Researcher: The target is the putative ABC transporter ATP-binding protein YxlF from Eubacteriales, or possibly one domain of it: MKTVILENVSKQIHERDVLKNINLSFDKGKIFGLIGPNGAGKTTLMRAMMNMISINSGTIQIFNKEYKKDDNYIYARVGALIEEPAFYPYMTGRQNVEYIRKLRKLPKSVLEETRLLTGLKKAWDKQVKRYSLGMKMRLALGICFMGEPEFLILDEPMNGLDPDGIFTLKELLKKKKEDGVTILISSHLLLELQELADEFIFLKEGEVVKVCENDANIEDVYNEIYKNREKSL

The starting design is a 76-residue minibinder: SKEEIVNRFAERLNEKLDEIENEELKDQALDIFLDYLQKLQEILPADPDIDGEALLEEIVEEAKEAIDRAIEEFDQ

This is the structural model for those sequences.
Amino acid sequence: MKTVILENVSKQIHERDVLKNINLSFDKGKIFGLIGPNGAGKTTLMRAMMNMISINSGTIQIFNKEYKKDDNYIYARVGALIEEPAFYPYMTGRQNVEYIRKLRKLPKSVLEETRLLTGLKKAWDKQVKRYSLGMKMRLALGICFMGEPEFLILDEPMNGLDPDGIFTLKELLKKKKEDGVTILISSHLLLELQELADEFIFLKEGEVVKVCENDANIEDVYNEIYKNREKSL
Amino acid sequence: SKEEIVNRFAERLNEKLDEIENEELKDQALDIFLDYLQKLQEILPADPDIDGEALLEEIVEEAKEAIDRAIEEFDQ
């Protein structure tokens, strides 16, 4: 079963082709690592998948549906960390999460579940204006998982996390995968992706240049694609 | 700006919430706070600096009155 299908997706921004005829499909219950240097089109692709920007041509289906105006069907079932959520800096982590929970009409139990997922401990009741980047990322990730999403899109979610935070996030994502959640994650931490992902998607200059299972050394594959070097052995 | 008005609402209501010692009552007060925050967010005008000030004062007073009623009912 395919959770997400992109067919012939192209996007031009200011006369520049940022996405060039993208064809991808995402099997249910797998983790996909999105790899590419800055400027390869990763964030634009993720924004397009979340209907945050329009596309010039092609189709995007999530849960076998295309986006419809004024329809929350897809949005209610996806957790995304692409744009940083707007935090209210003079509200605590608790207050920020509780506000979103009430707006989305989620059960009261979601507040405590989110608190535990963030790992903020005592910082949960401190104002977000006093949060470090890592604490803000932890809060954003907690919000991203609210409502038991079936598809997760995570753009550089390890940024700002310490090693314990990265370990905790990876264990959480593996658990979500076991529950049948489909996950798309980008990271420049290639070895962390190697440990986590089932498949890799390599993006270069707006094109998908390789899709493969996680069965080779990711750094070797990365170097073959982006360093224009042949292994001499 | 819209963000400044929301931040000032949060500051004033948090001062009110901080005065509440009973945790169950504090949770009720937070519900009220957030209901009025949503109300504020839904009706803020495109020109918030002028209209936003009057709206802020009105919503803060309504929220505080609702919290005071919850406190009185709890103490009974």
């Amino acid at each position: 079963m395919k959770t997400v299908i992109l067919e012939n997706v192209s996007k031009q921004i200011h006369e520049r082709d940022v996405l060039k005829n993208i064809n991808l499909s995402f099997d249910k219950g797998k983790i996909f690592g999105l790899i590419g240097p800055n400027g390869a089109g990763k964030t634009t692709l993720m924004r397009a998948m979340m209907n945050m920007i329009s596309i010039n041509s092609g189709t995007i289906q999530i849960f076998n549906k295309e986006y419809k105006k004024d329809d929350n069907y897809i949005y209610a079932r996806v957790g995304a960390l692409i744009e940083e959520p707007a935090f209210y800096p003079y509200m605590t982590g608790r207050q920020n999460v509780e506000y979103i929970r009430k707006l989305r009409k989620l059960p009261k139990s979601v507040l405590e579940e989110t608190r535990l997922l963030t790992g903020l401990k005592k910082a949960w009741d401190k104002q977000v204006k006093r949060y470090s980047l890592g604490m803000k990322m932890r809060l954003a990730l907690g919000i991203c998982f609210m409502g038991e999403p079936e598809f997760l899109i995570l753009d550089e979610p390890m940024n700002g996390l310490d090693p314990d935070g990265i370990f905790t996030l990876k264990e959480l994502l593996k658990k979500k995968k076991e529950d049948g959640v489909t996950i798309l994650i980008s990271s420049h931490l290639l070895l962390e992706l190697q440990e986590l992902a089932d498949e890799f998607i390599f993006l270069k200059e707006g094109e998908v240049v390789k899709v493969c299972e996680n069965d080779a050394n990711i750094e070797d594959v990365y170097n073959e694609i982006y360093k224009n070097r042949e292994k001499s052995l | 700006s819209k963000e400044e008005i929301v931040n000032r609402f949060a500051e004033r209501l948090n001062e009110k919430l901080d005065e509440i010692e009973n945790e169950e009552l504090k949770d009720q007060a937070l519900d009220i706070f957030l209901d009025y925050l949503q109300k504020l967010q839904e009706i803020l005008p495109a020109d918030p600096d002028i209209d936003g000030e009057a709206l802020l004062e009105e919503i803060v007073e309504e929220a505080k009155e609702a919290i005071d009623r919850a406190i009185e009912e709890f103490d009974q």

How does it sit?

Modeller: Every structure and binding outcome here is computed, with nothing measured. On the binder's first helix, V6, N7 and E11 rest against the target's Y88–Y90 loop, and N14 hydrogen-bonds to target Q95. On its second helix, L30, L34 and L37 cover target M91, Q95, E98 and Y99, while D31 and D35 pair with target K102 and Q41 hydrogen-bonds to target Y88.

Researcher: How does D31Y+L37Y compare with the start?

Modeller: It probably underperforms by far. D31 sits near the like-charged target E98 but forms salt bridges with K102 and K108, which tyrosine cannot. The other replacement brings a hydroxyl to where L37 meets target M91 and Y99. The mutant has no reliable placement, so its contacts are unknown.

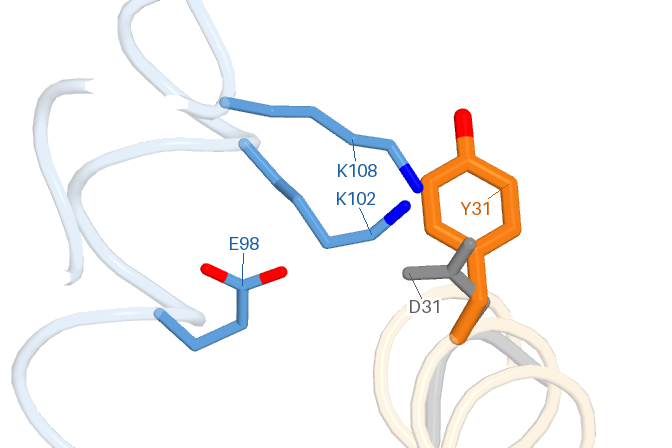
D31Y near target E98, K102 and K108, with the mutant laid onto the earlier pose (old side chain gray, new orange, target residues blue). Only one of the repeated predictions is pictured each time, with dashes for its possible hydrogen bonds; the discussion ignores those that don't recur across predictions.

Researcher: Would F33Y mature affinity?

Modeller: No, predicted affinity erodes. F33, on the second helix, only grazes target M91 and Q95. An added hydroxyl may be hard to accommodate there, though the docking becomes too uncertain to tell.

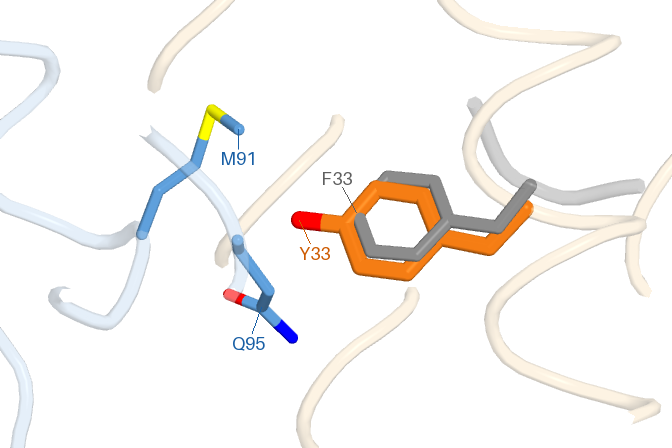
F33Y beside target M91 and Q95.

Researcher: Is it true that L17R+Q38L would impair recognition?

Modeller: True, according to the prediction. L17, on the first helix, brushes target Q95, and Q38, on the second, brushes Y99 and L103. One site gains charge and the other loses polarity, but with no dependable pose, neither can be singled out.

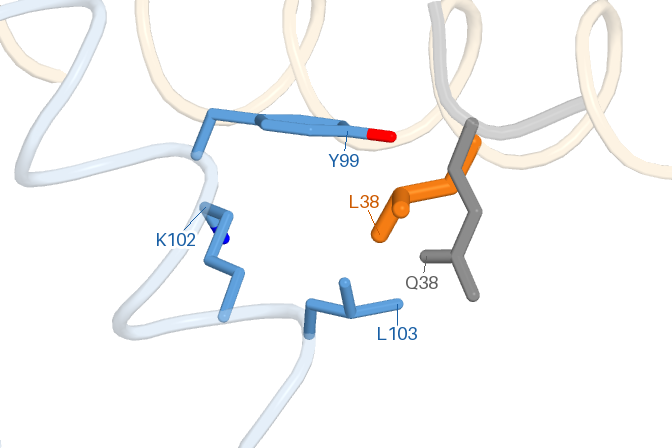
Q38L beside target Y99, K102 and L103.

Researcher: Is E11M+D35N an upgrade?

Modeller: No, it is a predicted downgrade, with an unsettled pose. E11 lies against target Y90, and D35 pairs with target K102. Neutral asparagine gives up that salt bridge, a plausible cost, though methionine may contribute.

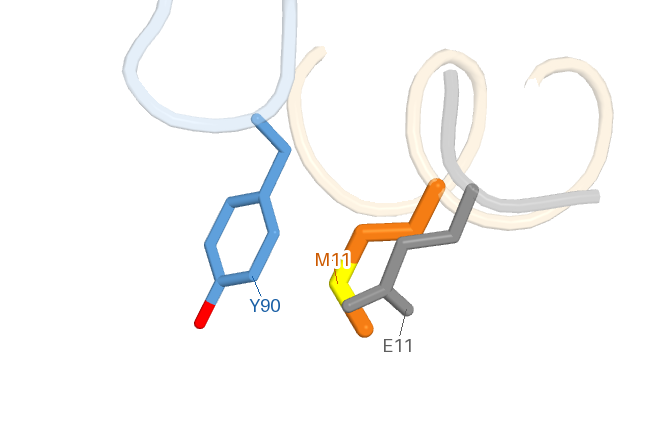
E11M beside target Y90.

Researcher: How does Q41P fare?

Modeller: It probably underperforms the start. Q41 both leans on and hydrogen-bonds to target Y88. Proline lacks the amide and tends to disrupt helices, which may explain why the binder no longer docks convincingly.

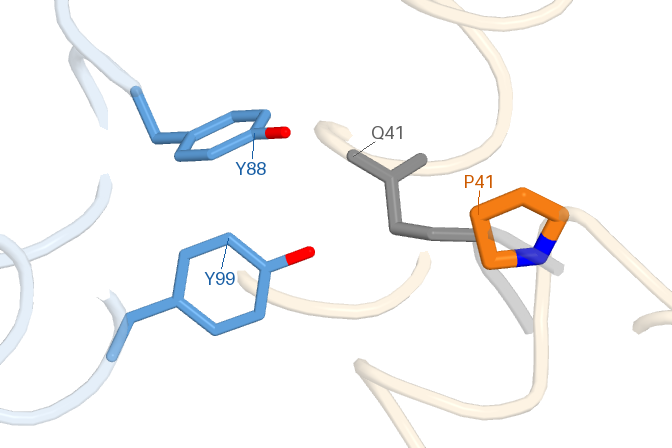
Q41P beside target Y88 and Y99.

Researcher: Does N7W+L17N count as affinity maturation?

Modeller: No, computed affinity falls sharply. N7 nestles against target P89 and Y90, where tryptophan may be too bulky, and the leucine near target Q95 turns polar. No trustworthy pose remains to separate those effects.

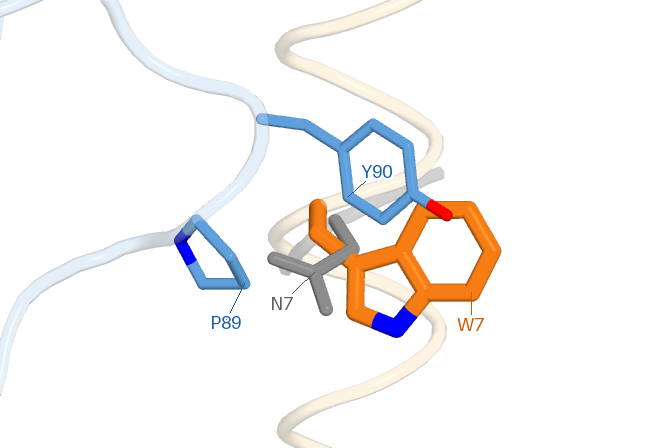
N7W beside target P89 and Y90.

Researcher: Would Q41F impair recognition?

Modeller: Yes, recognition is expected to suffer, and the placement becomes doubtful. Phenylalanine suits a helix better than proline, yet it also cannot hydrogen-bond to target Y88. Together they suggest this position prefers a polar side chain.

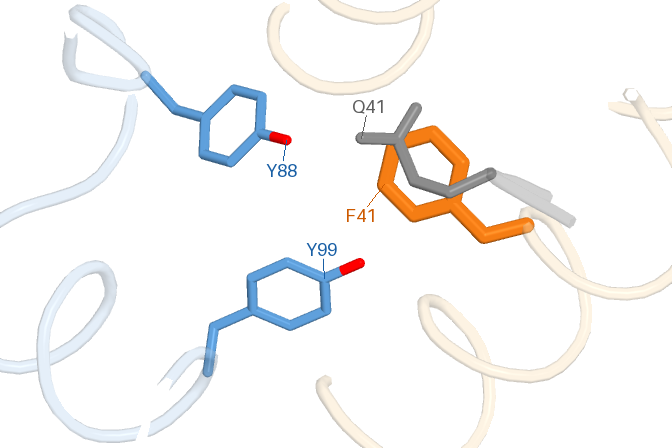
Q41F beside target Y88 and Y99.

Researcher: Would D31S+Q38R be a step up?

Modeller: No, it is a large predicted downgrade, without a credible pose. Serine gives up the salt bridges to target K102 and K108, and arginine adds positive charge near K102. Both could make the binder less complementary to those lysines.

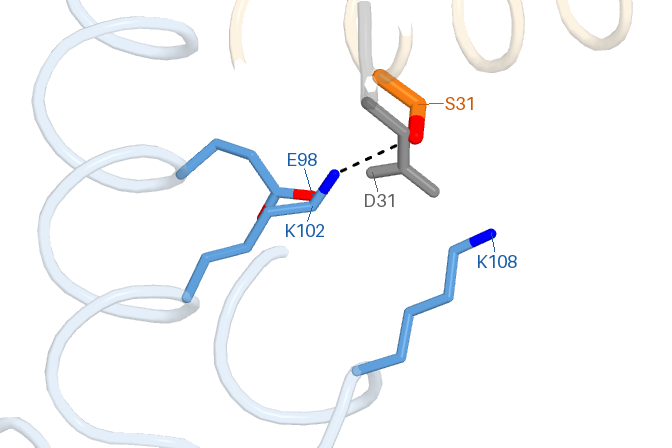
D31S near target E98, K102 and K108.

Researcher: How does L17N do alone?

Modeller: It probably does far worse than the start, and its docking is unresolved. This replacement therefore hurts even without N7W. The faint contact between L17 and target Q95 doesn't explain so large a loss.

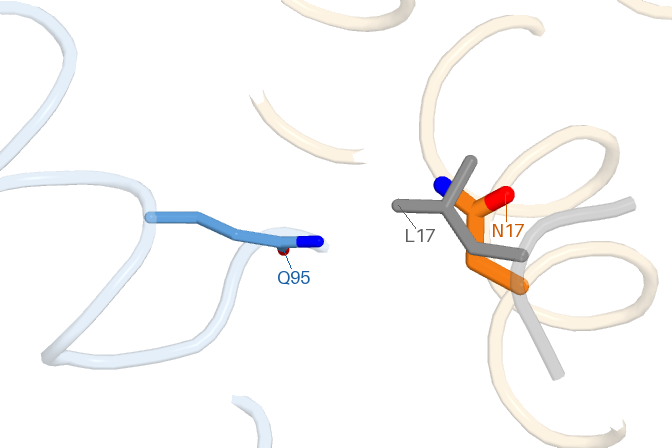
L17N beside target Q95.

Researcher: Would A10G mature affinity?

Modeller: No, modelled affinity declines and the pose becomes uncertain. A10 lightly touches target Y90 and M91. Glycine removes that methyl group and may loosen the first helix.

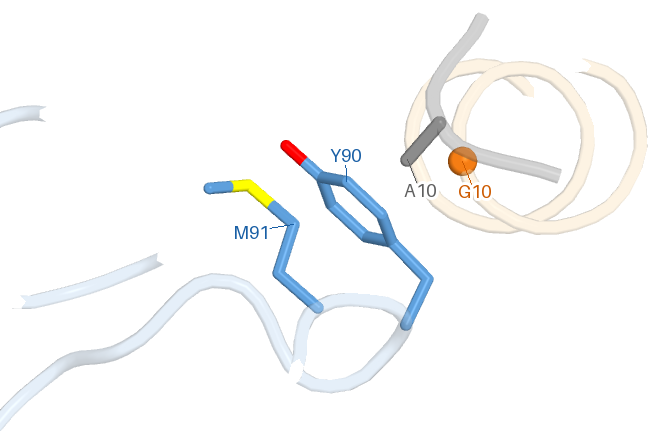
A10G beside target Y90 and M91.

Researcher: Is it true that R8Q would impair recognition?

Modeller: Not true; predicted recognition improves greatly. Neither side chain at this first-helix position keeps a steady contact with the target, so contacts don't explain it. Removing positive charge might help opposite a lysine-bearing surface, but that is conjecture. This mutant becomes the best design so far.

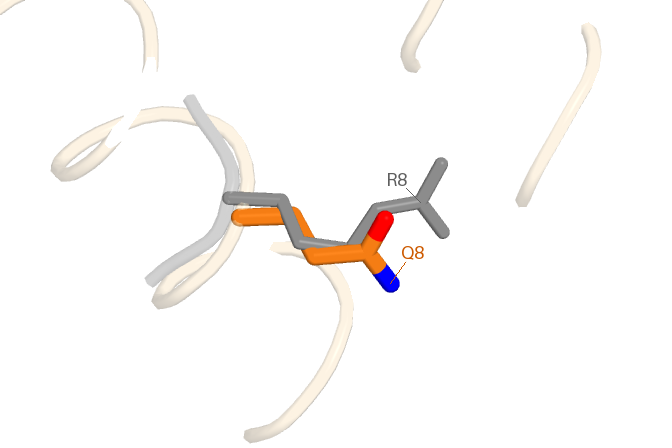
R8Q, with no target residue close enough to draw.

Researcher: Is adding L17V+D35E an upgrade?

Modeller: No, it is a steep predicted downgrade, with no clear placement. Valine, near target Q95, is less comfortable in helices than leucine. Glutamate keeps the charge that D35 offers target K102 but changes its reach. Either could be responsible.

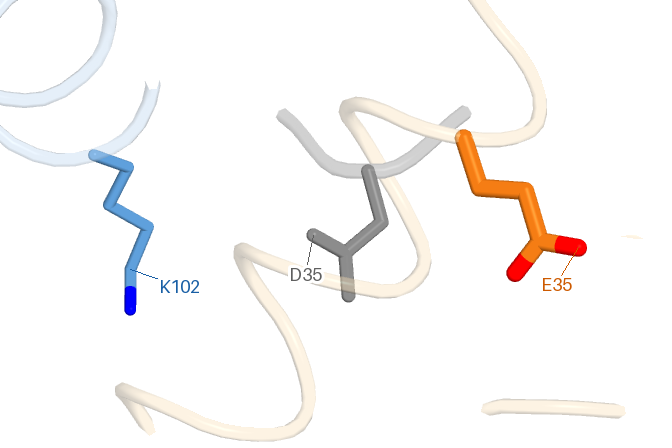
D35E beside target K102.

Researcher: How does L17E+Q41N compare with the best design so far?

Modeller: It probably matches it. Where L17 skimmed target Q95, E17 hydrogen-bonds to it and forms a salt bridge with target R94, so leucine is not indispensable. N41 keeps the hydrogen bond to target Y88 and adds one to Y99, but no longer packs against Y88. Binder A10 also loses its packing against target M91. Gains and losses may cancel, and neither replacement is carried forward.

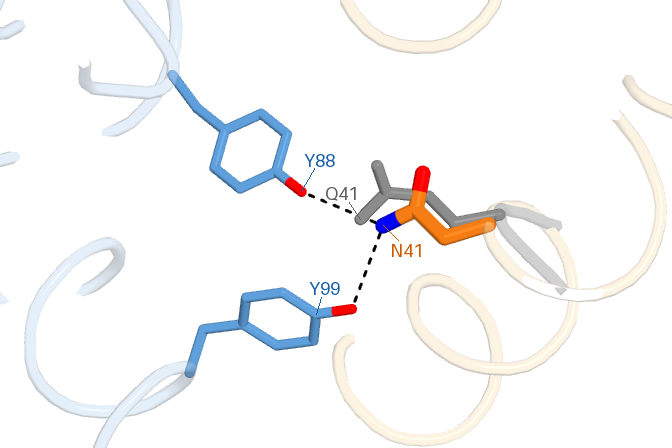
Q41N beside target Y88 and Y99.

Researcher: Would E11Q+L37F mature affinity?

Modeller: Yes, predicted affinity rises. Q11 keeps the contact with target Y90 while shedding a charge. F37 retains leucine's contacts with target M91 and Y99 and also reaches Y88. The ring plausibly fills this hydrophobic patch better, though the credit belongs to the pair. Both join R8Q in the best design so far.

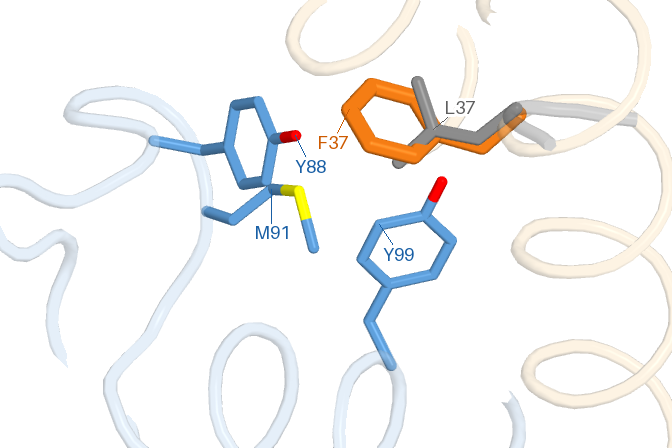
L37F among target Y88, M91 and Y99.

Researcher: Would Q41N+P45A impair recognition?

Modeller: No, recognition is predicted to improve. N41 trades glutamine's hydrogen bond and packing with target Y88 for glancing contact with Y88 and Y99. Position 45 has no lasting target contact before or after. The contacts don't account for the gain, though alanine might steady the second helix. Both replacements are kept.

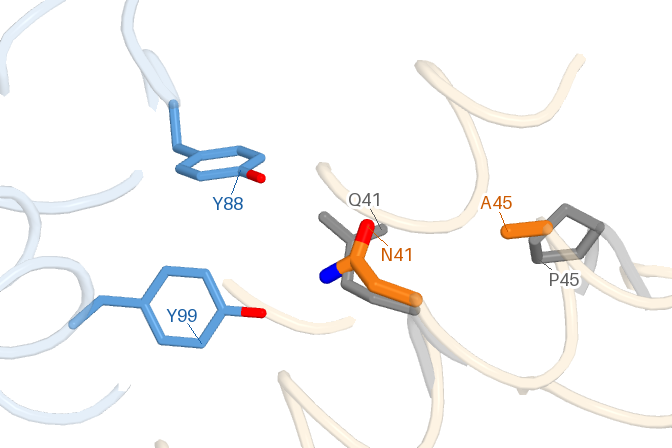
Q41N+P45A, with target Y88 and Y99.

Researcher: Is L34I+F37Y an upgrade on that?

Modeller: No, it is a major predicted downgrade, and the pose is no longer reliable. L34 fits against target E98, Y99 and K102, where isoleucine's different branching may sit poorly. Tyrosine adds a hydroxyl where F37 meets target Y88, M91 and Y99. Both mutants containing Y37 fare badly, but neither isolates it.

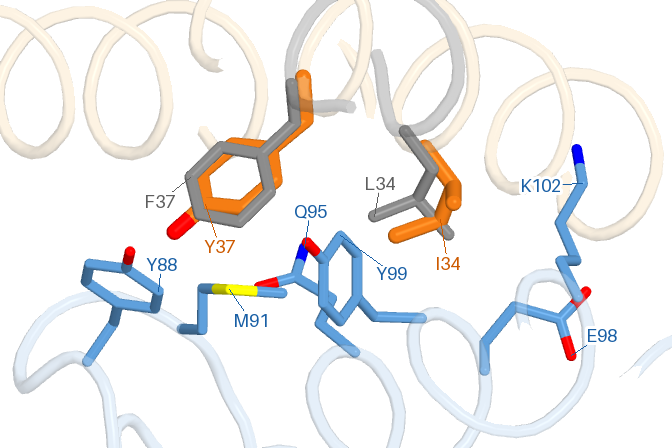
L34I+F37Y with target Y88, M91, Q95, E98, Y99 and K102.

Researcher: Which design is best overall?

Modeller: R8Q+E11Q+L37F+Q41N+P45A, which has a confidently modelled interface and is predicted to bind far better than the start: SKEEIVNQFAQRLNEKLDEIENEELKDQALDIFLDYFQKLNEILAADPDIDGEALLEEIVEEAKEAIDRAIEEFDQ

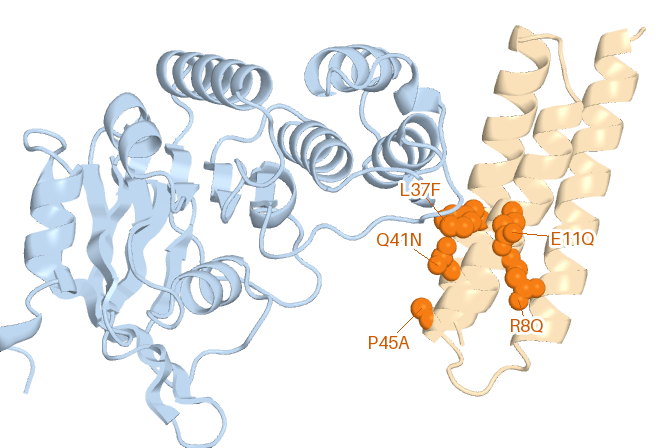
The whole final complex, with the target pale blue, the binder pale orange and side chains that differ from the start as orange spheres.

Researcher: What does this target want from a binder?

Modeller: The predictions favor a hydrophobic center on the binder's second helix, with F37 against target Y88, M91 and Y99, L34 against E98, Y99 and K102, and L30 against Q95. Beside it, aspartates 31 and 35 pair with target K102, and Q38 rests on Y99 and L103. On the first helix, V6, N7, A10 and Q11 follow the target's Y88–Y90 loop, while the amide of N14 hydrogen-bonds to Q95 and the Y90 backbone.

They also favor glutamine at binder position 8, away from the interface, and N41 together with A45. They disfavor glycine at 10, asparagine at 17, tyrosine at 33, and proline or phenylalanine at 41. Tyrosine at 37 and replacing either aspartate also look risky, though that evidence comes only from paired replacements.